The target is the IrrE N-terminal-like domain-containing protein from Streptomyces.

Target sequence: MNAYDPEAEIDAIGVPICYLPLRDSLAAWDAERRKVYCSEGLGPIHKRCALAHELAHIALGDHRCAYGGTTNVATFAQERTAELWAARRLISVVELAIAYDSGLPDSILARQLGVTPRIYRARLIAEKEDEQRWLGP

Starting nanobody, numbered sequentially along the chain: EVQLVESGGGVVQPGGSLRLSCAASGSIASADAVAWYRQAPGKQRELVALIDSDGKLWSADSVKGRFTISRVNAKDTVYLQMNSLRPEDTALYYCYMDLDDGWDDDAYWGQGTLVTVSS

Predicted complex (target, then binder):
Amino acid sequence: MNAYDPEAEIDAIGVPICYLPLRDSLAAWDAERRKVYCSEGLGPIHKRCALAHELAHIALGDHRCAYGGTTNVATFAQERTAELWAARRLISVVELAIAYDSGLPDSILARQLGVTPRIYRARLIAEKEDEQRWLGP
Amino acid sequence: EVQLVESGGGVVQPGGSLRLSCAASGSIASADAVAWYRQAPGKQRELVALIDSDGKLWSADSVKGRFTISRVNAKDTVYLQMNSLRPEDTALYYCYMDLDDGWDDDAYWGQGTLVTVSS
């Protein structure tokens, strides 16, 4: 019934979300303090996607206590894995199939699904990877 | 706060052409999408043509090859060139802009301009 809500999921695992005017990011995960930071004033779609991305870092055990953000930049594979993880949670297989069959442009489908176009495209990549896993050895 | 005002609608014979204009009260340079929708009597609103943030064009199969969307950012204006019009193109045409620059509630609609194609 309800659309997936990463804010509620973060709250359910006992991680506080601190809303403040972030300058360089929409959200951040601080593993040392066990806190998520989220930029004030984000629209619902951007907030939903940003929080799902930070939840991915929590779920994957990623660490941000090293030098601010430099570790995350140096580990592009970690950020890509988090983005695909978040996209899978934000858009179910059924939702993706219905959207893809419509033939509408990505930007319209993304808005209909309550995600950014970047997340919609990430979900397509994730689905292709999932199909390859089922097909290969 | 952006307002969209369409113009250029009217009555035209089958096979004719019209050019619709949509003037925005703010900058459209960073728009995620600019588009035209239409709604025929008794039907749901449908996407007709779109330009995304990368400049990629999309158009519905029913108008492909006949309608061309364009934008002139210096004028904050979007156009729909409609050629080879048919009676089934009769509809109220709406301008749509997704001006998301970090905010997802910046989707805007015009009031619509009526296109009637009749012999």

All structures and outcomes here were computed, with each variant judged on its predicted interface and none measured at the bench.

## Position 58

The first variant changed W to Y at position 58, in CDR2, and it underperformed the starting design in silico. The tryptophan had lain against the target's L104 and P105 while hydrogen bonding to the backbone of target G103. Tyrosine kept only the P105 contact. Its smaller ring probably could not cover as much of this loop or put a donor where the indole NH had been.

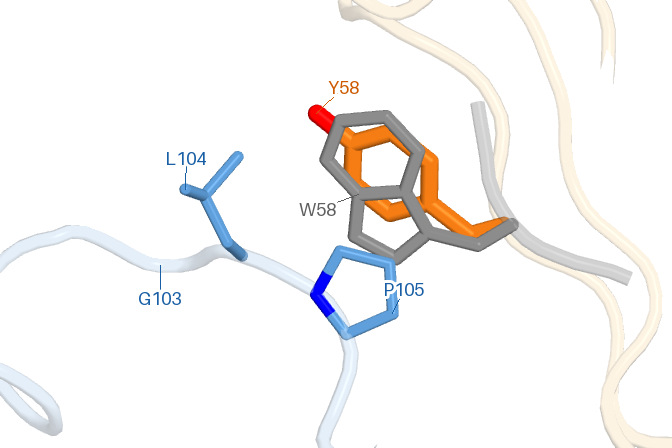
W to Y at binder position 58 beside target G103, L104 and P105, with the old side chain gray, the new one orange and the target's residues blue. In every panel, a dashed line is a polar contact in that particular model; some don't hold up in repeat predictions, and the text doesn't count them.

## Positions 58 and 98

W to L at position 58, together with D to H at position 98 in CDR3, was predicted to bind far more weakly than the starting design. The complex could no longer be modelled reliably. Leucine lacks the indole's breadth and hydrogen bond donor, and histidine lacks the negative charge with which D98 had formed a salt bridge to target R111. Either loss could have mattered, and their shares could not be separated.

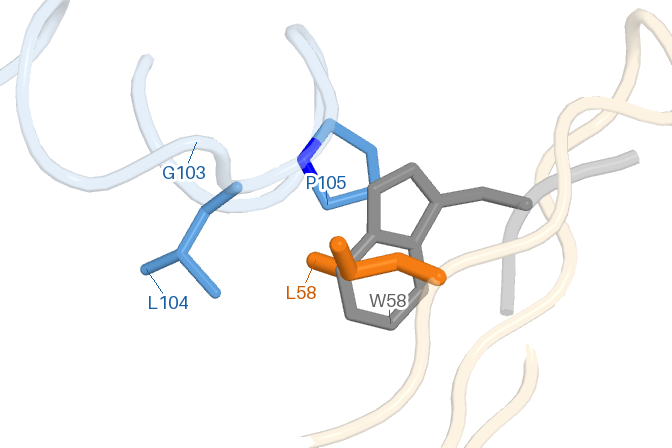
W to L at binder position 58, with target G103, L104 and P105.

## Position 100

With D to L at position 100, in CDR3, the nanobody outperformed the starting design in silico. The aspartate had hydrogen bonded to target H46, whereas leucine settled against target I45, H46, T116 and P117. This patch offers a good deal of nonpolar surface, which likely suits a hydrocarbon better than a carboxylate. H46 found another partner in the backbone of binder G102, and binder W103 picked up target S25. L100 was carried forward.

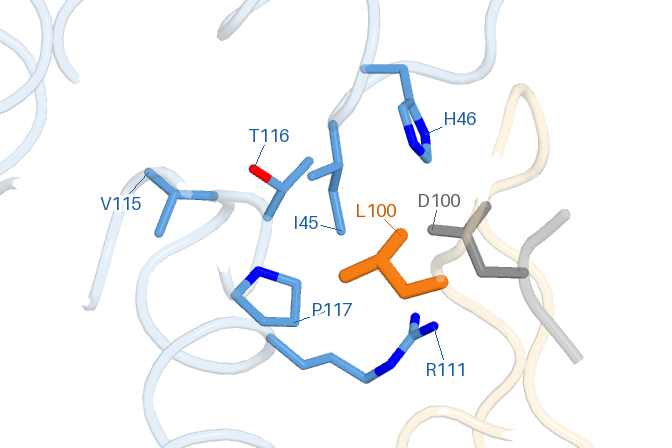
D to L at binder position 100, among target I45, H46, R111, T116 and P117.

## Position 100 again

Changing L to M at position 100 left predicted binding essentially level with the best design so far. Methionine covered the same patch, also reached target R111 and made a backbone hydrogen bond to H46, while binder W103 lost target S25. The site seemed content with either hydrophobic side chain, and leucine stayed.

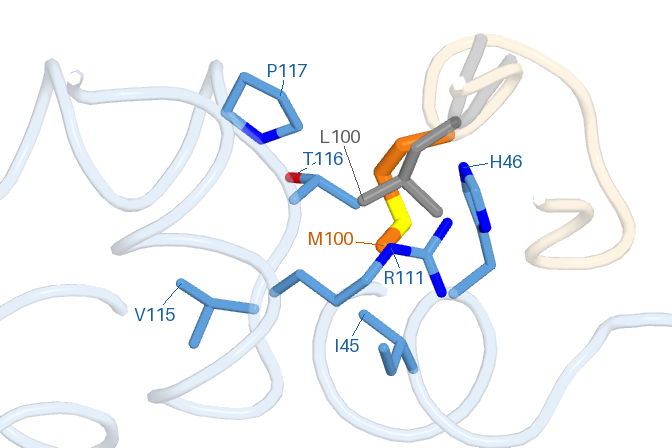
L to M at binder position 100, among target I45, H46, R111, T116 and P117.

## Position 96

Y to F at position 96, in CDR3, was expected to hurt binding. In the best design so far the tyrosine rested against target I108, which phenylalanine only grazed. The two differ by just a hydroxyl, so that group may have added reach or helped position the ring. It had hydrogen bonded to target R111 in the starting design, although that bond was no longer evident before this edit.

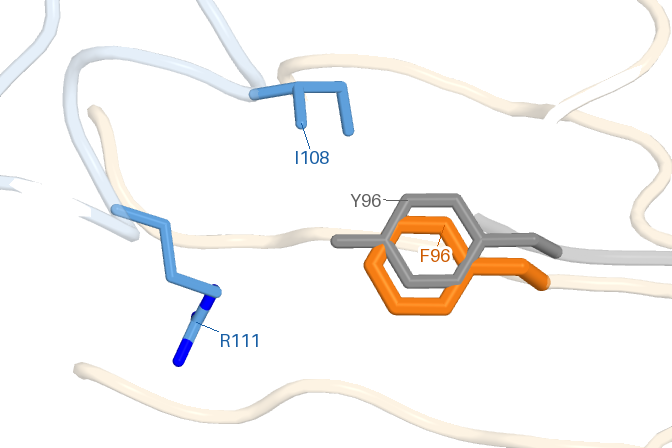
Y to F at binder position 96, near target I108 and R111.

## Position 103

The variant with W to Y at position 103, in CDR3, performed about as well in silico as the best design so far. Tryptophan had contacted target S25 and L26. Tyrosine held on to L26, gave up S25 and made a main-chain hydrogen bond with the backbone of target G43. The trade was apparently even, and the edit was not kept.

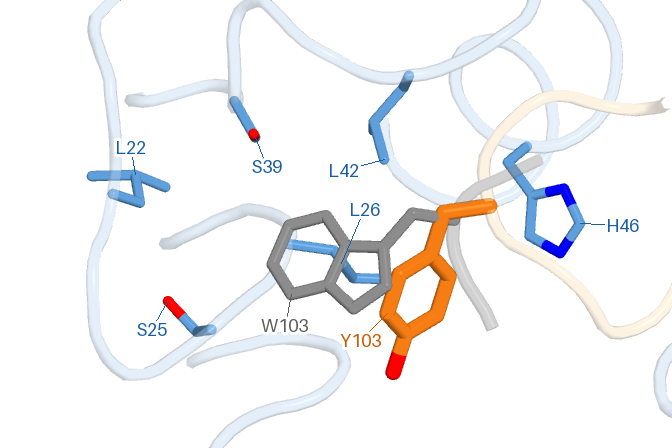
W to Y at binder position 103, with target S25, L26, S39, L42 and H46.

## Position 33

A to Y at position 33, in CDR1, gave a nanobody predicted to bind more weakly than the best design so far. Alanine had only brushed target S107, while tyrosine pressed against both S107 and I108. Binder L47 also reached I108, and binder D104 gained hydrogen bonds to target G43 and H46, although binder W103 lost target S25. These mostly added contacts did not explain the decline, and alanine stayed.

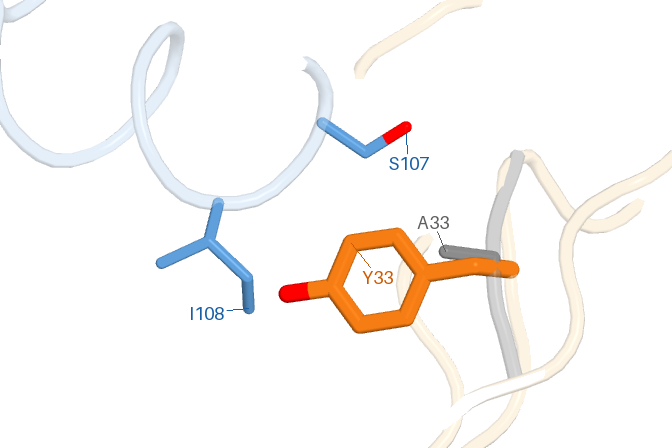
A to Y at binder position 33, beside target S107 and I108.

## Position 96 again

Next came Y to K at position 96, which underperformed the best design so far by a wide margin in silico. No dependable binding arrangement emerged. Lysine removed the ring that had leaned on target I108 and would have brought a positive charge near target R111, both plausible costs. Since phenylalanine had also fallen short, the position appeared to want the whole tyrosine.

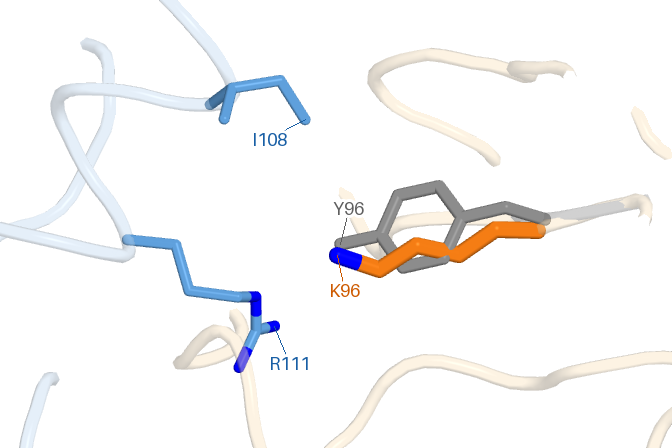
Y to K at binder position 96 near target I108 and R111, with the variant laid onto the earlier design's pose.

## Positions 50 and 103

Pairing L to F at position 50, in CDR2, with W to L at position 103 was expected neither to help nor to hurt. F50 lay on target P105 and I108 just as leucine had, and binder L103 kept target L26 while losing S25. Both sites seemed to tolerate a change in hydrophobic size, though opposing effects could have cancelled. Neither edit was retained.

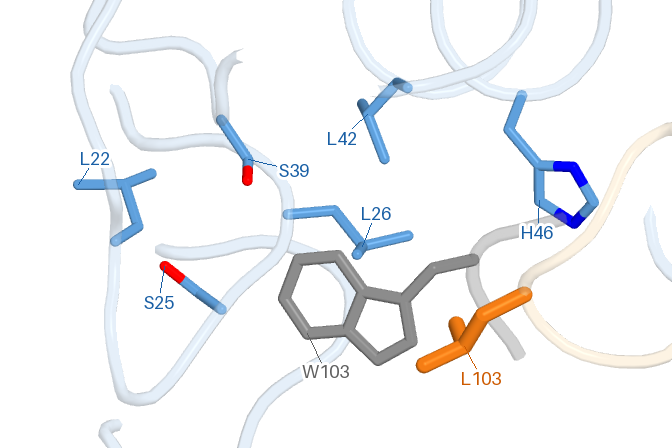
W to L at binder position 103, with target S25, L26, S39, L42 and H46.

## Position 102

G to P at position 102, in CDR3, was predicted to bind more tightly than the best design so far. Glycine had offered a backbone hydrogen bond to target H46. Proline instead nestled against target L26 and H46, and its backbone bonded to that of target G43. Its ring added nonpolar surface and probably stiffened the loop as well.

The effects spread across the interface. Binder D32 gained a hydrogen bond to target S107, binder A107 met target R111, and binder W103 exchanged target S25 for G41. P102 joined L100 in the design.

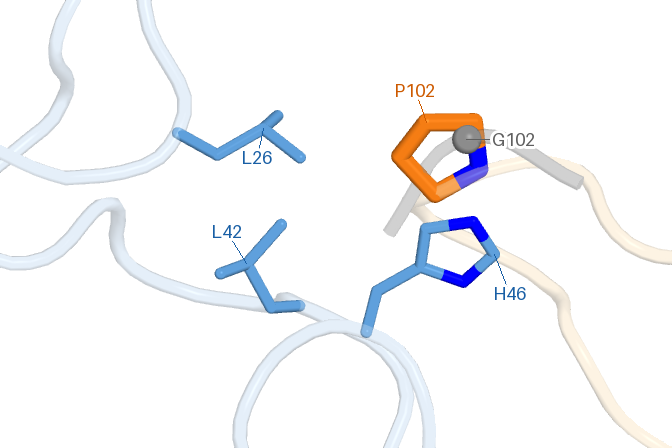
G to P at binder position 102 near target L26, L42 and H46, with the old binder laid onto the new pose.

## Position 105

D to Y at position 105, in CDR3, underperformed the best design so far in silico. The aspartate had tucked against target G43, I45 and H46, hydrogen bonding to the backbone of I45 and H46 and to the H46 side chain, while its own backbone bonded to target R111. Those backbone groups lie at the start of a helix, where exposed NH groups welcome a small acceptor. Tyrosine touched I45, H46 and R111 but made none of these bonds, the likely reason it fell behind.

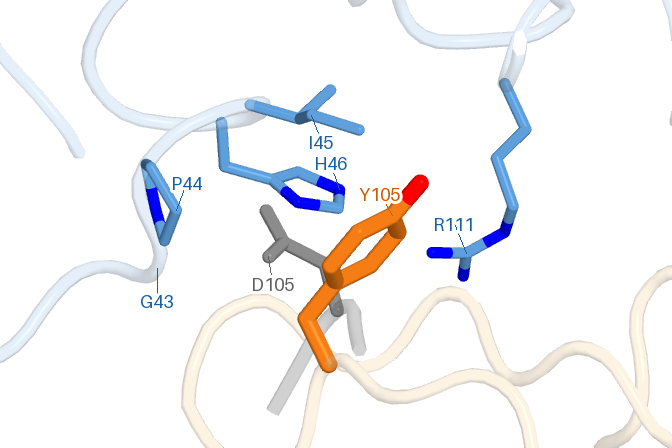
D to Y at binder position 105, with target G43, P44, I45, H46 and R111.

## Positions 101 and 103

Combining D to E at position 101, in CDR3, with W to Y at position 103 was expected to help binding relative to the best design so far. Residue 101 only skimmed target H46 in either form. Binder W103 had contacted target L26, G41 and L42, and tyrosine kept G41 and L42 while trading L26 for contact and a hydrogen bond with S39.

That bond was an attractive explanation, but the same tyrosine edit had been neutral before P102 was present. The reshaped loop, E101 or both could have made the difference, so neither edit could take sole credit. Both were carried forward.

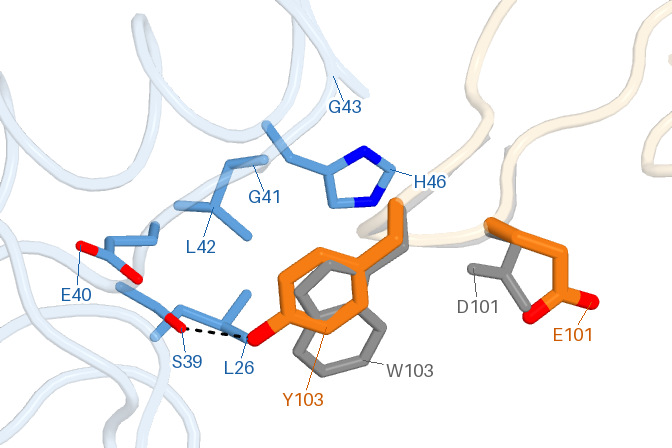
W to Y at binder position 103 and D to E at position 101, with target L26, S39, G41, L42 and H46.

## Position 102 again

With P to S at position 102, the variant was predicted to bind more weakly than the best design so far. Serine held no lasting contact with the target, giving up proline's interactions with L26, H46 and G43. Binder Y103 left target S39, and binder D32 lost its bond to target S107.

In return, binder E101 reached target P117 and formed a salt bridge with R121, and the backbone of binder L100 bonded to H46, but these did not compensate. As with glycine, a more flexible residue seemed to position the loop less well, so proline stayed.

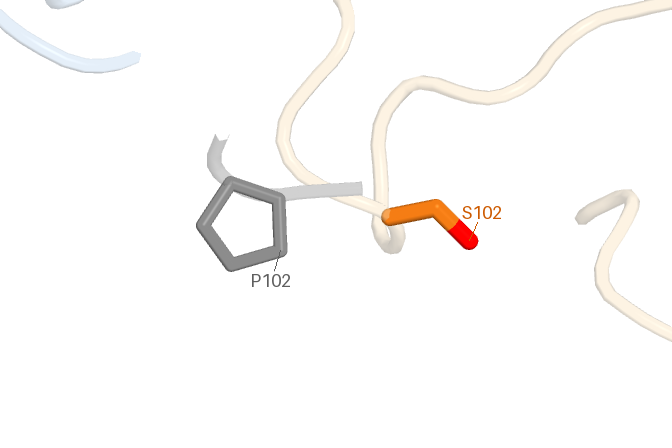
P to S at binder position 102, with the old binder laid onto the new pose.

## Position 32

D to E at position 32, in CDR1, made no appreciable difference in silico. Aspartate's hydrogen bond to target S107 gave way to glutamate lying against S107 and P117. That particular bond therefore looked replaceable, and the best design so far was left unchanged.

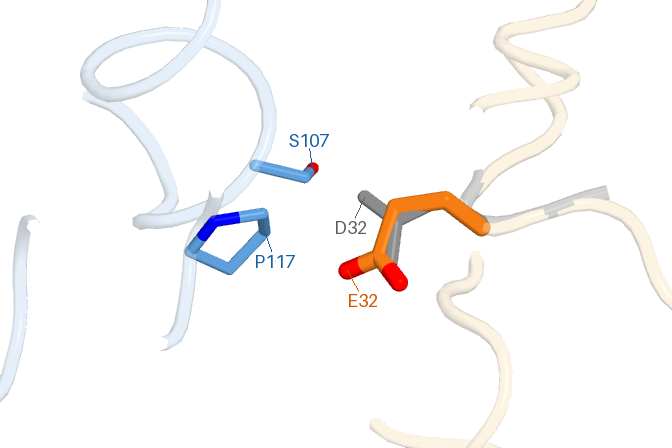
D to E at binder position 32, beside target S107 and P117.

## Positions 105 and 106

D to N at both positions 105 and 106 was predicted to bind about as tightly as the best design so far. Binder N105 preserved aspartate's hydrogen bonds to target I45, H46 and R111, and residue 106 remained at the fringe of R111. Binder Y103 regained target L26, while framework residue L47 lost target L104. Hydrogen bonding geometry thus seemed more important than negative charge at position 105. The aspartates were retained.

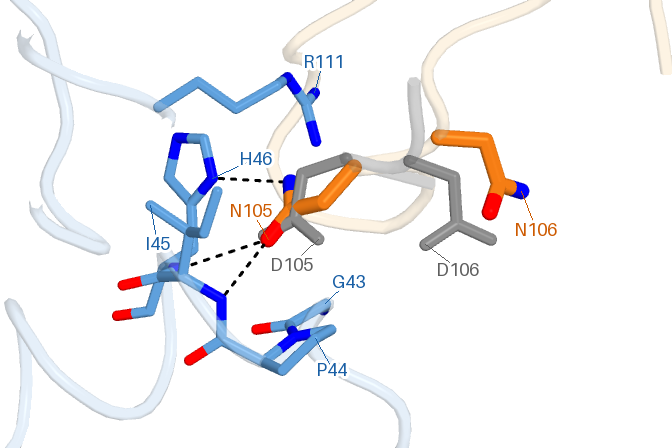
D to N at binder positions 105 and 106, with target G43, P44, I45, H46 and R111.

## Positions 32 and 105

D to A at position 32, made with D to I at position 105, was expected to hurt badly compared with the best design so far. A32 lost the bond to target S107 and only brushed S107 and P117. Binder I105, whose side chain cannot hydrogen bond, made no persistent contact with the target. The earlier tyrosine result made position 105 the stronger suspect, but the two edits were not isolated.

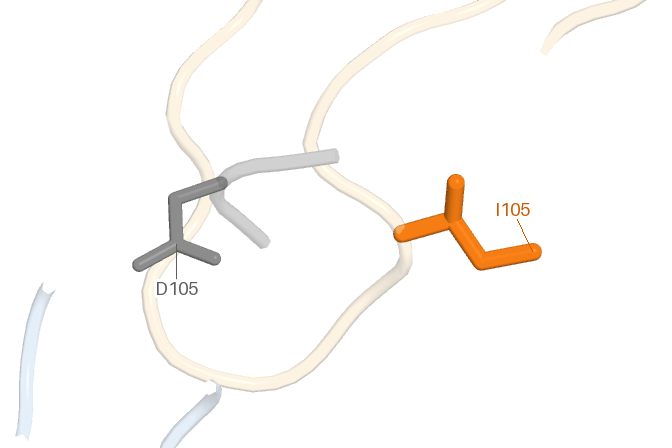
D to I at binder position 105, with the old binder laid onto the new pose.

## The resulting design

The best design overall carried L100, E101, P102 and Y103, all in CDR3. It far outperformed the starting nanobody in silico, and its interface was modelled with confidence.

Final sequence: EVQLVESGGGVVQPGGSLRLSCAASGSIASADAVAWYRQAPGKQRELVALIDSDGKLWSADSVKGRFTISRVNAKDTVYLQMNSLRPEDTALYYCYMDLLEPYDDDAYWGQGTLVTVSS

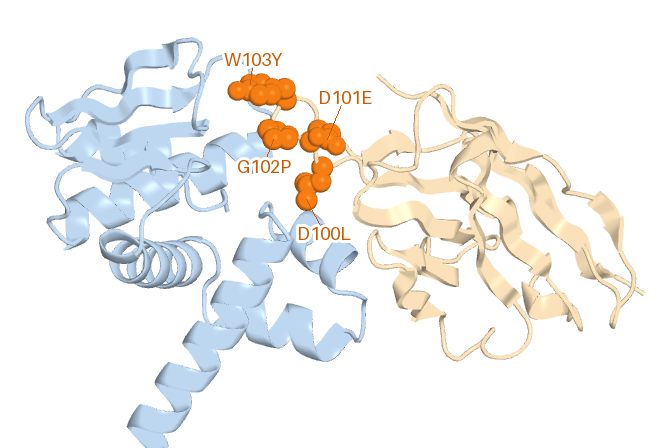
The final complex, with the target pale blue, the binder pale orange and the side chains that differ from the start as orange spheres.

## What this target wants

Around the target's G103 to R111 stretch, the predictions favored tryptophan at binder position 58, tyrosine at 96 and a small residue at 33. Binder L47 and L50 supplied hydrophobic cover, and D98 paired with target R111, though that salt bridge was never tested alone.

Around target I45 and H46, they favored leucine or methionine at binder position 100, proline at 102, and a compact hydrogen bond acceptor, aspartate or asparagine, at 105. Position 103 was more permissive, with tyrosine preferred alongside E101 once P102 was in place.

The predictions argued against shrinking binder W58, trimming Y96 or making it positive, crowding position 33, loosening the loop at 102, and putting a bulky or nonpolar side chain at 105.